# Substitutions in a minibinder against a GIY-YIG nuclease family protein

A surface that mixes hydrophobic side chains, charged groups and exposed backbone poses a difficult chemical problem. Covering its nonpolar parts releases water favorably, but polar groups buried along with them need new partners. The target here, a GIY-YIG nuclease family protein from Chloroflexota, presents such a surface to a helical minibinder of 86 residues.

Target sequence, possibly a single domain of the protein: MSNGIIATYMVASLQGVLYTGFTVNLRDRIEQHRVGLGGEFSSLYRNSKLVWCEVAESIESAREREAQIKRWRRSKKVWLIERENPYWEDISWKVN

Starting binder sequence: MDKSKAKRLVKEAAKTLKKMFDTEIGTREFSRLFKEAHRVVAEALEVVGSPELTREFAIVTPDTEPFEAVSRLIAIVEAIERIANQ

The two are predicted to dock like this:
Amino acid sequence: MSNGIIATYMVASLQGVLYTGFTVNLRDRIEQHRVGLGGEFSSLYRNSKLVWCEVAESIESAREREAQIKRWRRSKKVWLIERENPYWEDISWKVN
Amino acid sequence: MDKSKAKRLVKEAAKTLKKMFDTEIGTREFSRLFKEAHRVVAEALEVVGSPELTREFAIVTPDTEPFEAVSRLIAIVEAIERIANQ
């Protein structure tokens, strides 16, 4: 298997609801969100945009970062996104 | 824990949250659906008995910003589902 990108990430639904996750293969995970593969809420994140990501050195650090961000108020998540992505563009092109 | 009850409540909460997603923020219908989702999630938490998720749930109130509220409830329901499927 080729090495995937280990990352903590945020996707935004079409309505703007944020999902925070971590993954060992960011490209595959983002595609899963886009096509709606996953749990009970997969339809809400179909066609979602990758709005933020942070490459991690290890699974452990990505998981810790994900847990930290999940506890934040939306305003802090928005601040983090807008530091580098003020227009909320889909940045999935960066992970190729 | 009553796994079948937890799974039923997860499905009920998810259905309500999906309706909220399609409902305009600031309407009486949105507020009604929030109250329903909040109640169902509280009941599911009683079934699974997670102190951590209960603390996370306490953050979600009627004054919570609507997108934040939906996002937090979804995350809690996903976590409840994982516990129920163990």

All structures and changes in binding are computed predictions, and none has been measured. Each variant is made from the running best and compared with it. At first this is the starting design, which cannot be placed reliably on the target, so its contacts are unknown.

## F21Q

The first variant replaces aromatic F21, in binder helix 1, with polar glutamine. Predicted binding is reduced. The complex remains uncertain, so contacts cannot explain the loss.

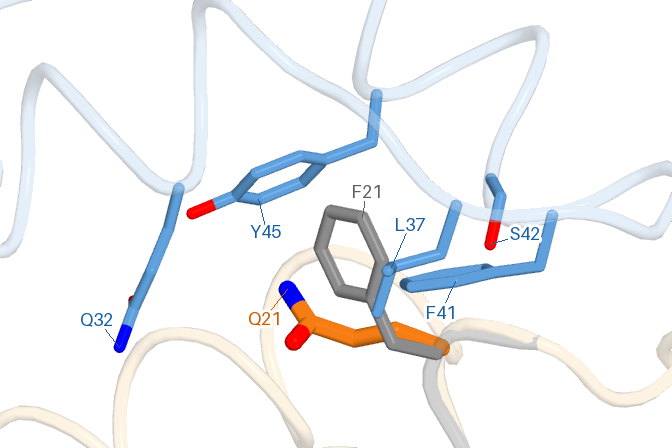
F21Q, with the old binder laid onto the new pose, showing the old side chain in gray, the new in orange, and target Q32, L37, F41, S42 and Y45 in blue. Dashes in these pictures mark polar contacts in a single prediction; some don't hold up in repeat predictions, and the text doesn't count them.

## E68K

In binder helix 4, E68K turns a negative charge positive. The substitution is expected to hurt. No dependable arrangement emerges in which to identify a charged partner.

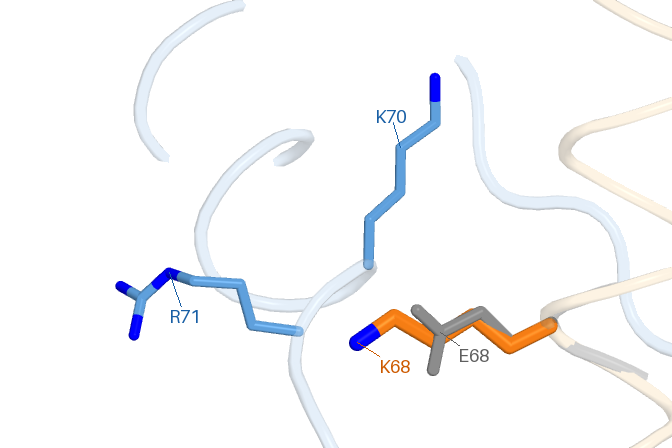
E68K near target K70 and R71, with the old binder laid onto the new pose.

## V70R

V70R exchanges a small hydrophobic residue in the same helix for a long, charged one. Its predicted effect is negative, and the binder's placement stays unresolved.

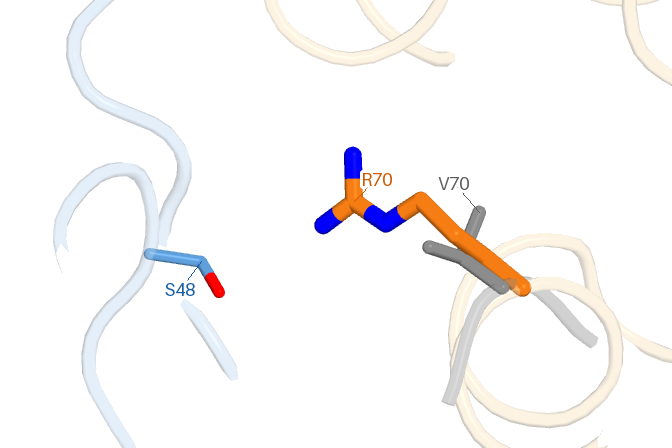
V70R near target S48, with the old binder superimposed on the new pose.

## E78W

Further along helix 4, E78W substitutes a bulky indole for a carboxylate. Predicted binding falls, again without a trustworthy interface to interpret.

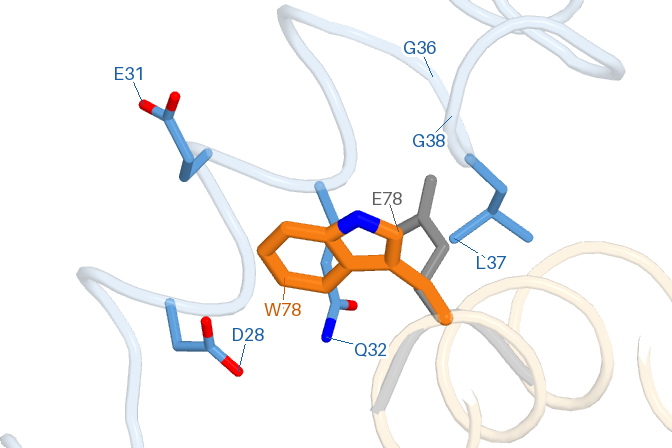
E78W near target D28, E31, Q32 and L37, with the old binder laid onto the new pose.

## E56Y

E56Y replaces an acid with an aromatic residue in binder helix 3. The predicted effect is negative, for no identifiable structural reason. The starting design remains the running best.

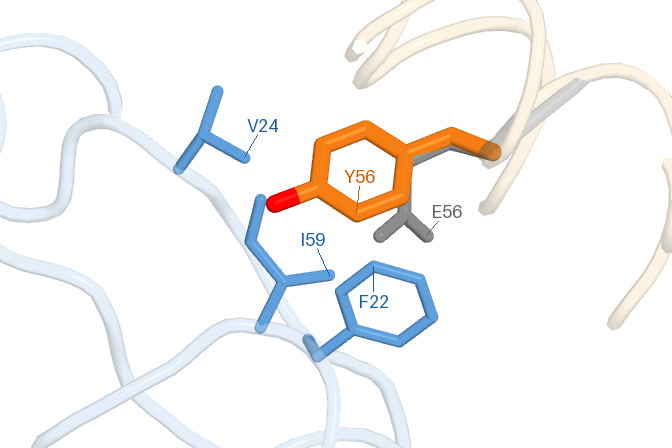
E56Y near target F22, V24 and I59, with the old binder superimposed on the new pose.

## K18I

In binder helix 1, K18I replaces flexible, charged lysine with branched, nonpolar isoleucine. Predicted binding is improved, and this variant becomes the running best. The complex is now well defined, with binder I18 resting against target L44. Isoleucine probably covers that leucine without the cost of drawing a charge out of water.

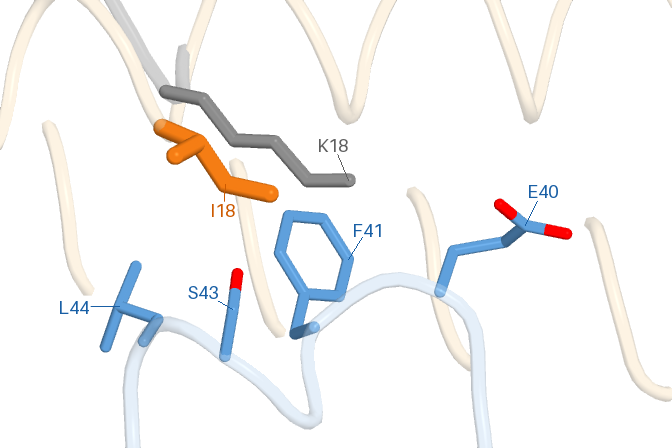
K18I beside target E40, F41, S43 and L44.

## E68Y

Binder E68 lies against target R73 and forms a salt bridge with it. Changing it to tyrosine is expected to hurt. The placement becomes uncertain, plausibly because a neutral ring cannot replace the charge pairing.

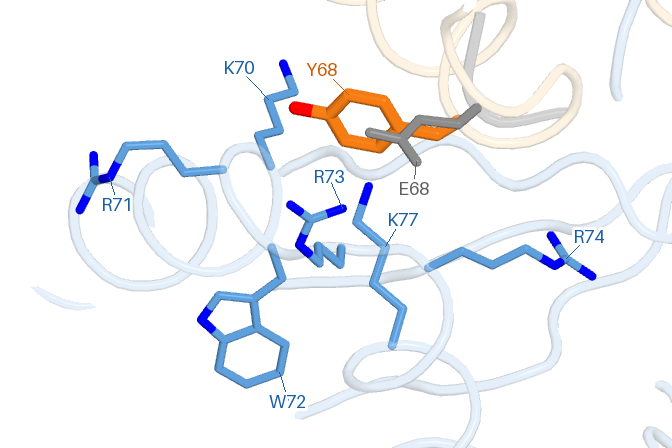
E68Y among target K70, R73, R74 and K77.

## S71A

S71A removes a hydroxyl from binder helix 4 that hydrogen-bonds to the backbone of target L18. Predicted binding is essentially unchanged, and the running best keeps serine. Alanine only grazes target L18 and K77, but the backbones of binder T23 and I25 gain hydrogen bonds to target Q15, against which I25 also settles. These gains may offset the lost bond.

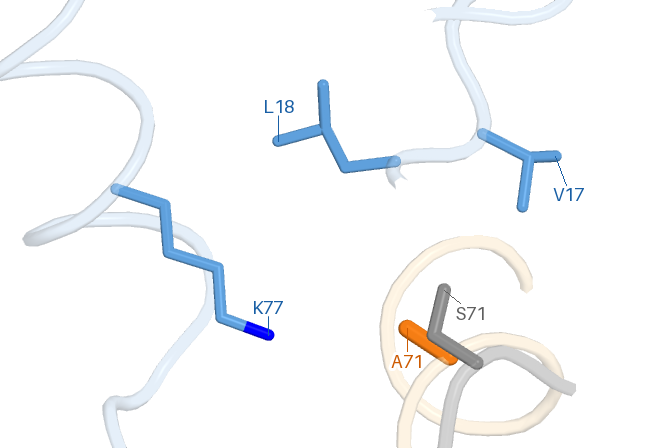
S71A beside target V17, L18 and K77.

## I18W

Binder I18, which contacts target L44, is enlarged to tryptophan. The predicted effect is negative. The complex loses its definition, suggesting that hydrophobicity is insufficient here if the side chain is too bulky.

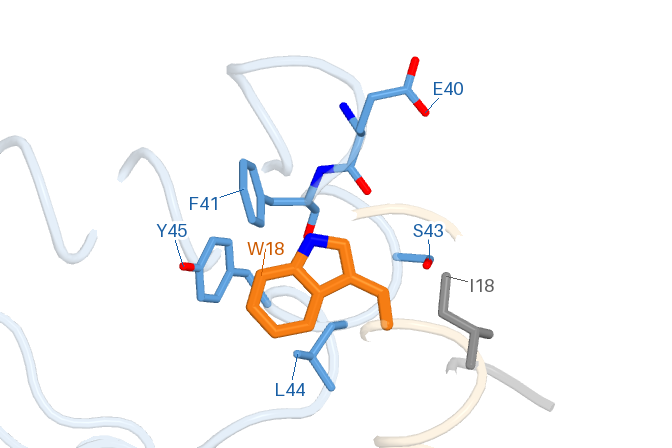
I18W beside target F41, L44 and Y45.

## E78Y

Binder E78 rests against target F41, and this variant makes it tyrosine. Predicted binding is sharply reduced. Although two aromatic rings might seem natural partners, no reliable complex results. Either the added bulk or the missing carboxylate could be responsible.

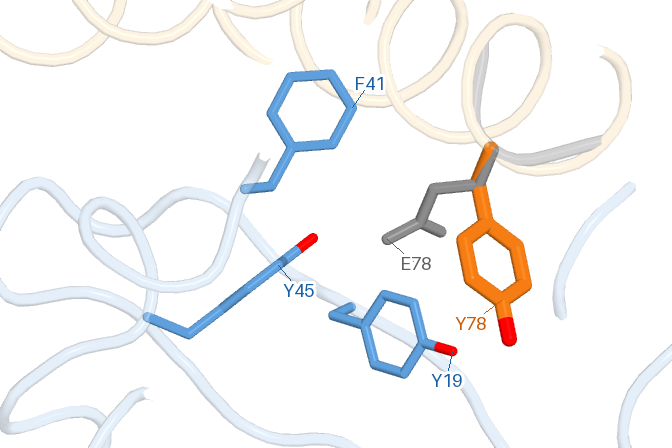
E78Y laid onto the earlier pose, with target Y19, F41 and Y45.

## I18V

I18V shortens the binder's partner for target L44 by one carbon. Predicted binding stays about the same, so isoleucine is retained. Valine touches both F41 and L44 of the target, and a smaller branched hydrocarbon appears sufficient to cover this patch.

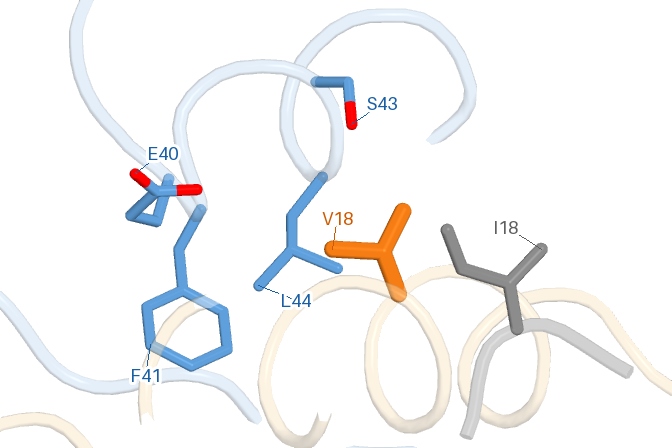
I18V beside target E40, F41, S43 and L44.

## I18T

At the same contact with target L44, I18T introduces threonine, which resembles valine with a hydroxyl in place of one methyl. This substitution is expected to hurt. The binder no longer has a settled position. Since valine is tolerated, polarity is a likelier cause than size.

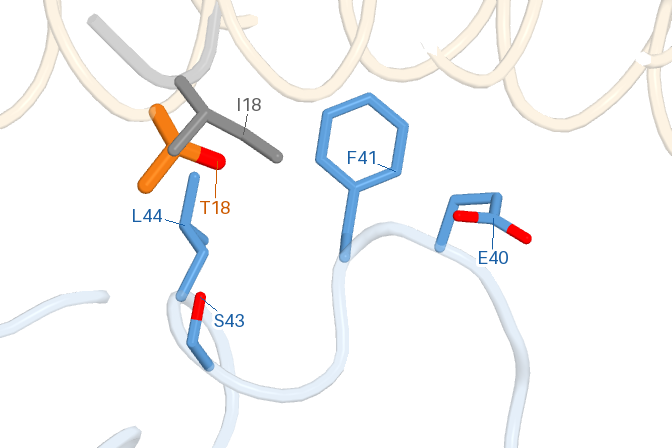
I18T beside target E40, F41, S43 and L44.

## E78I

E78I replaces the binder glutamate lying against target F41 with isoleucine. The predicted effect is strongly negative, and the interface becomes indeterminate. Aromatic bulk therefore seems unable to account for all the losses at this position.

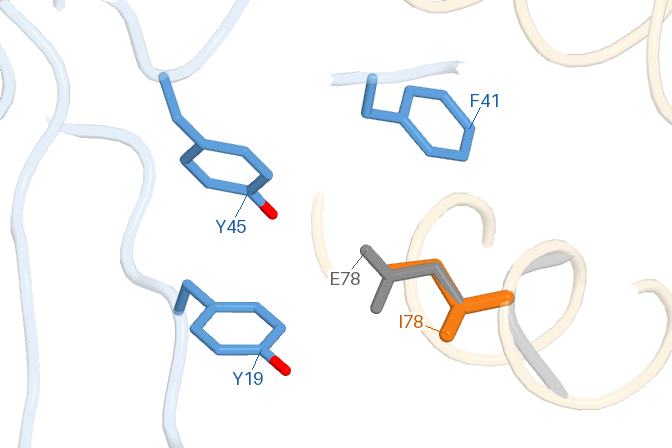
E78I laid onto the earlier pose, with target Y19, F41 and Y45.

## E81H

Binder E81, in helix 4, sits close to the like charge of target E40. Replacing it with mostly neutral histidine reduces predicted binding. No dependable pose remains, which suggests that glutamate contributes something outweighing the apparent repulsion.

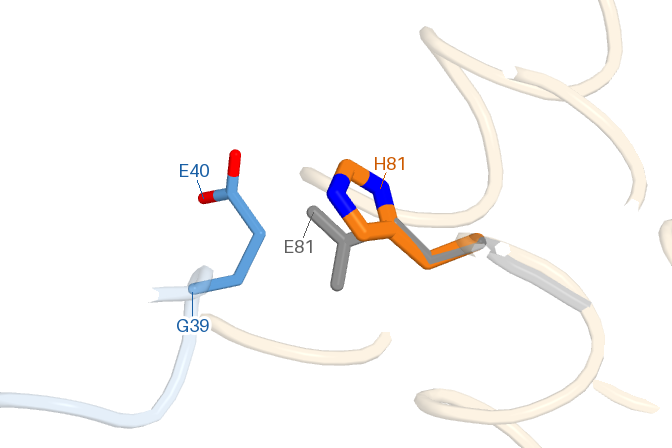
E81H laid onto the earlier pose, with target G39 and E40.

## E81R

E81R puts a positive charge in place of the binder acid near target E40. The predicted effect is negative. The complex is too uncertain to establish a salt bridge, and simple charge matching explains neither substitution at this position.

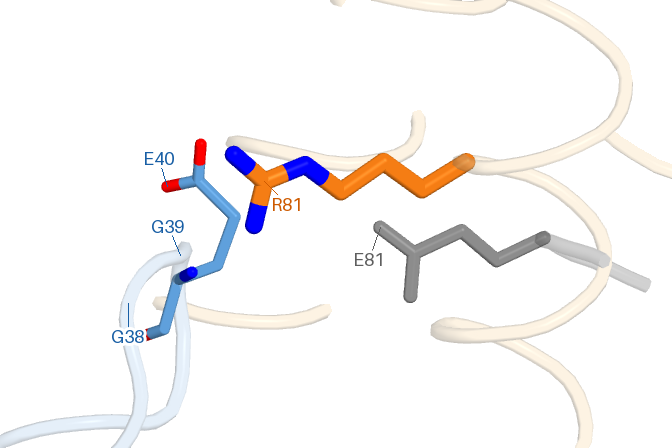
E81R beside target G38, G39 and E40.

## E78V

Compact valine now replaces binder E78 at its contact with target F41. This is expected to hurt greatly, and the binder cannot be positioned reliably. Small and large replacements both fare poorly, pointing to a need for glutamate's polar tip or flexible reach.

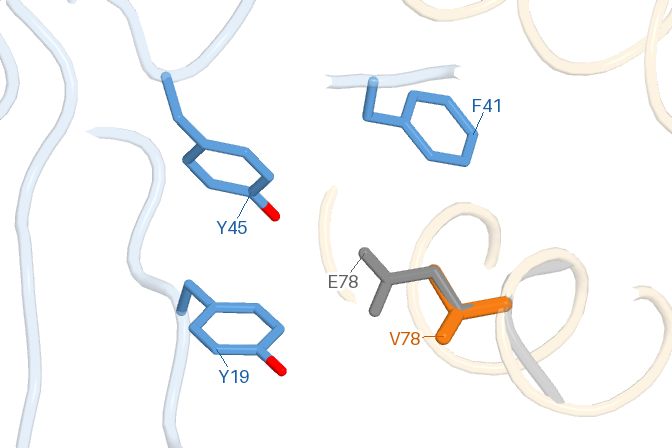
E78V laid onto the earlier pose, with target Y19, F41 and Y45.

## F67D

In binder helix 4, F67 lies against target G16 and R74, and F67D swaps its ring for a short acid. Predicted binding is greatly improved, and F67D joins K18I in the running best.

D67 forms a salt bridge with target R74 and a hydrogen bond to the backbone of target L18, fitting closely against both residues. Elsewhere, binder F21, I25 and E65 gain contacts with target L18, V17 and R73, respectively. The carboxylate probably suits this site because it satisfies a charge and a backbone donor together, neither of which phenylalanine serves as well.

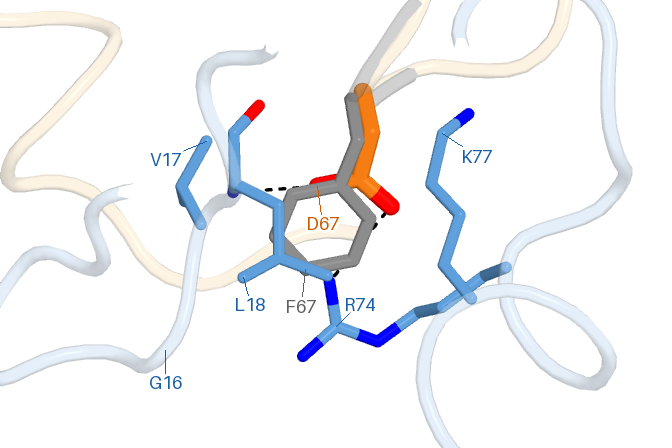
F67D near target G16, L18, R74 and K77, with the old binder laid onto the new pose.

## A75D

Binder A75, two turns further along the helix, makes only glancing contact with target Y19 and K70. Its replacement by aspartate has a positive predicted effect and is carried forward.

D75 meets target Y19, hydrogen-bonds to it and forms a salt bridge with target K70. These interactions apparently outweigh both the nearby negative charge of target E66 and a lost contact between binder E81 and target G39.

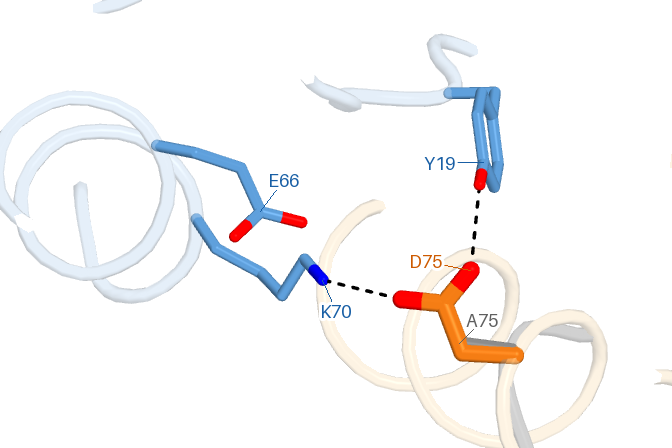
A75D among target Y19, E66 and K70.

## I74A

I74A truncates a side chain in binder helix 4 that touches target Y19 and F41. Predicted binding is reduced, so isoleucine stays.

Alanine still reaches Y19 but loses F41. Target L18 also loses its contact with binder F21 and its hydrogen bond with binder S71, while binder D67 sits less closely against target R74. Binder F21 gains a contact with target Y45, and binder E78 a salt bridge with target R29, but these seem not to compensate. Isoleucine may hold the wider interface in register by spanning both rings.

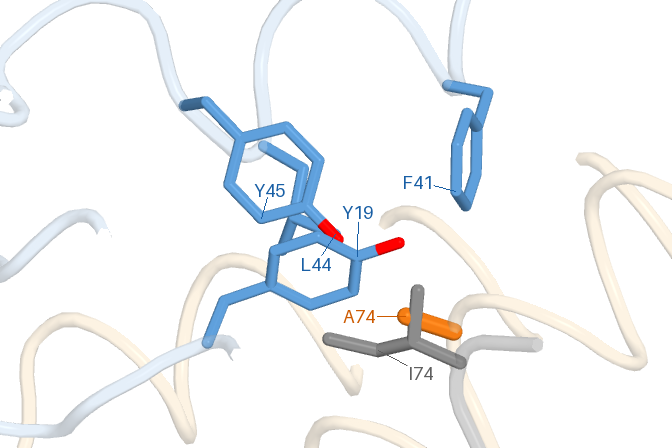
I74A beside target Y19, F41, L44 and Y45.

## K18I, F67D and A75D together

The best design overall carries these three substitutions, and its predicted binding is greatly improved over the start.

Final binder sequence: MDKSKAKRLVKEAAKTLIKMFDTEIGTREFSRLFKEAHRVVAEALEVVGSPELTREFAIVTPDTEPDEAVSRLIDIVEAIERIANQ

Its modelled interface is well defined, with binder helices 1 and 4 supplying most of the contacts.

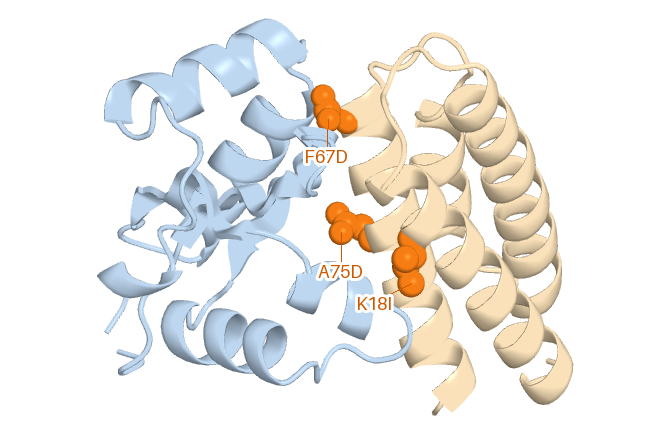
The final complex, with the target in pale blue, the binder in pale orange and the substituted side chains as orange spheres.

## What the target wants from a binder

The predictions favor nonpolar cover for target Y19, F41 and L44. Binder position 18 does best with isoleucine or valine, and less well with charged, polar or very bulky residues. Position 74 favors the reach of isoleucine over alanine. Binder F21 also lies across this region in the final model, although its only substitution is tested without a reliable pose.

Beside this patch, the predictions favor short acids that combine a salt bridge with a hydrogen bond: binder D67 with target R74 and the L18 backbone, and binder D75 with target K70 and Y19. Binder S71 also bonds to target backbone, but tolerates alanine in the design where it is tested.

Finally, the predictions favor keeping glutamate at binder positions 68, 78 and 81. In the final model, E78 hydrogen-bonds to target Y45 and E81 to the backbone of target E40, which may explain their sensitivity. An acid should therefore not be removed merely because it neighbors a ring or a like charge, and hydrophobic replacements for binder E78 are the substitutions that the predictions most strongly disfavor.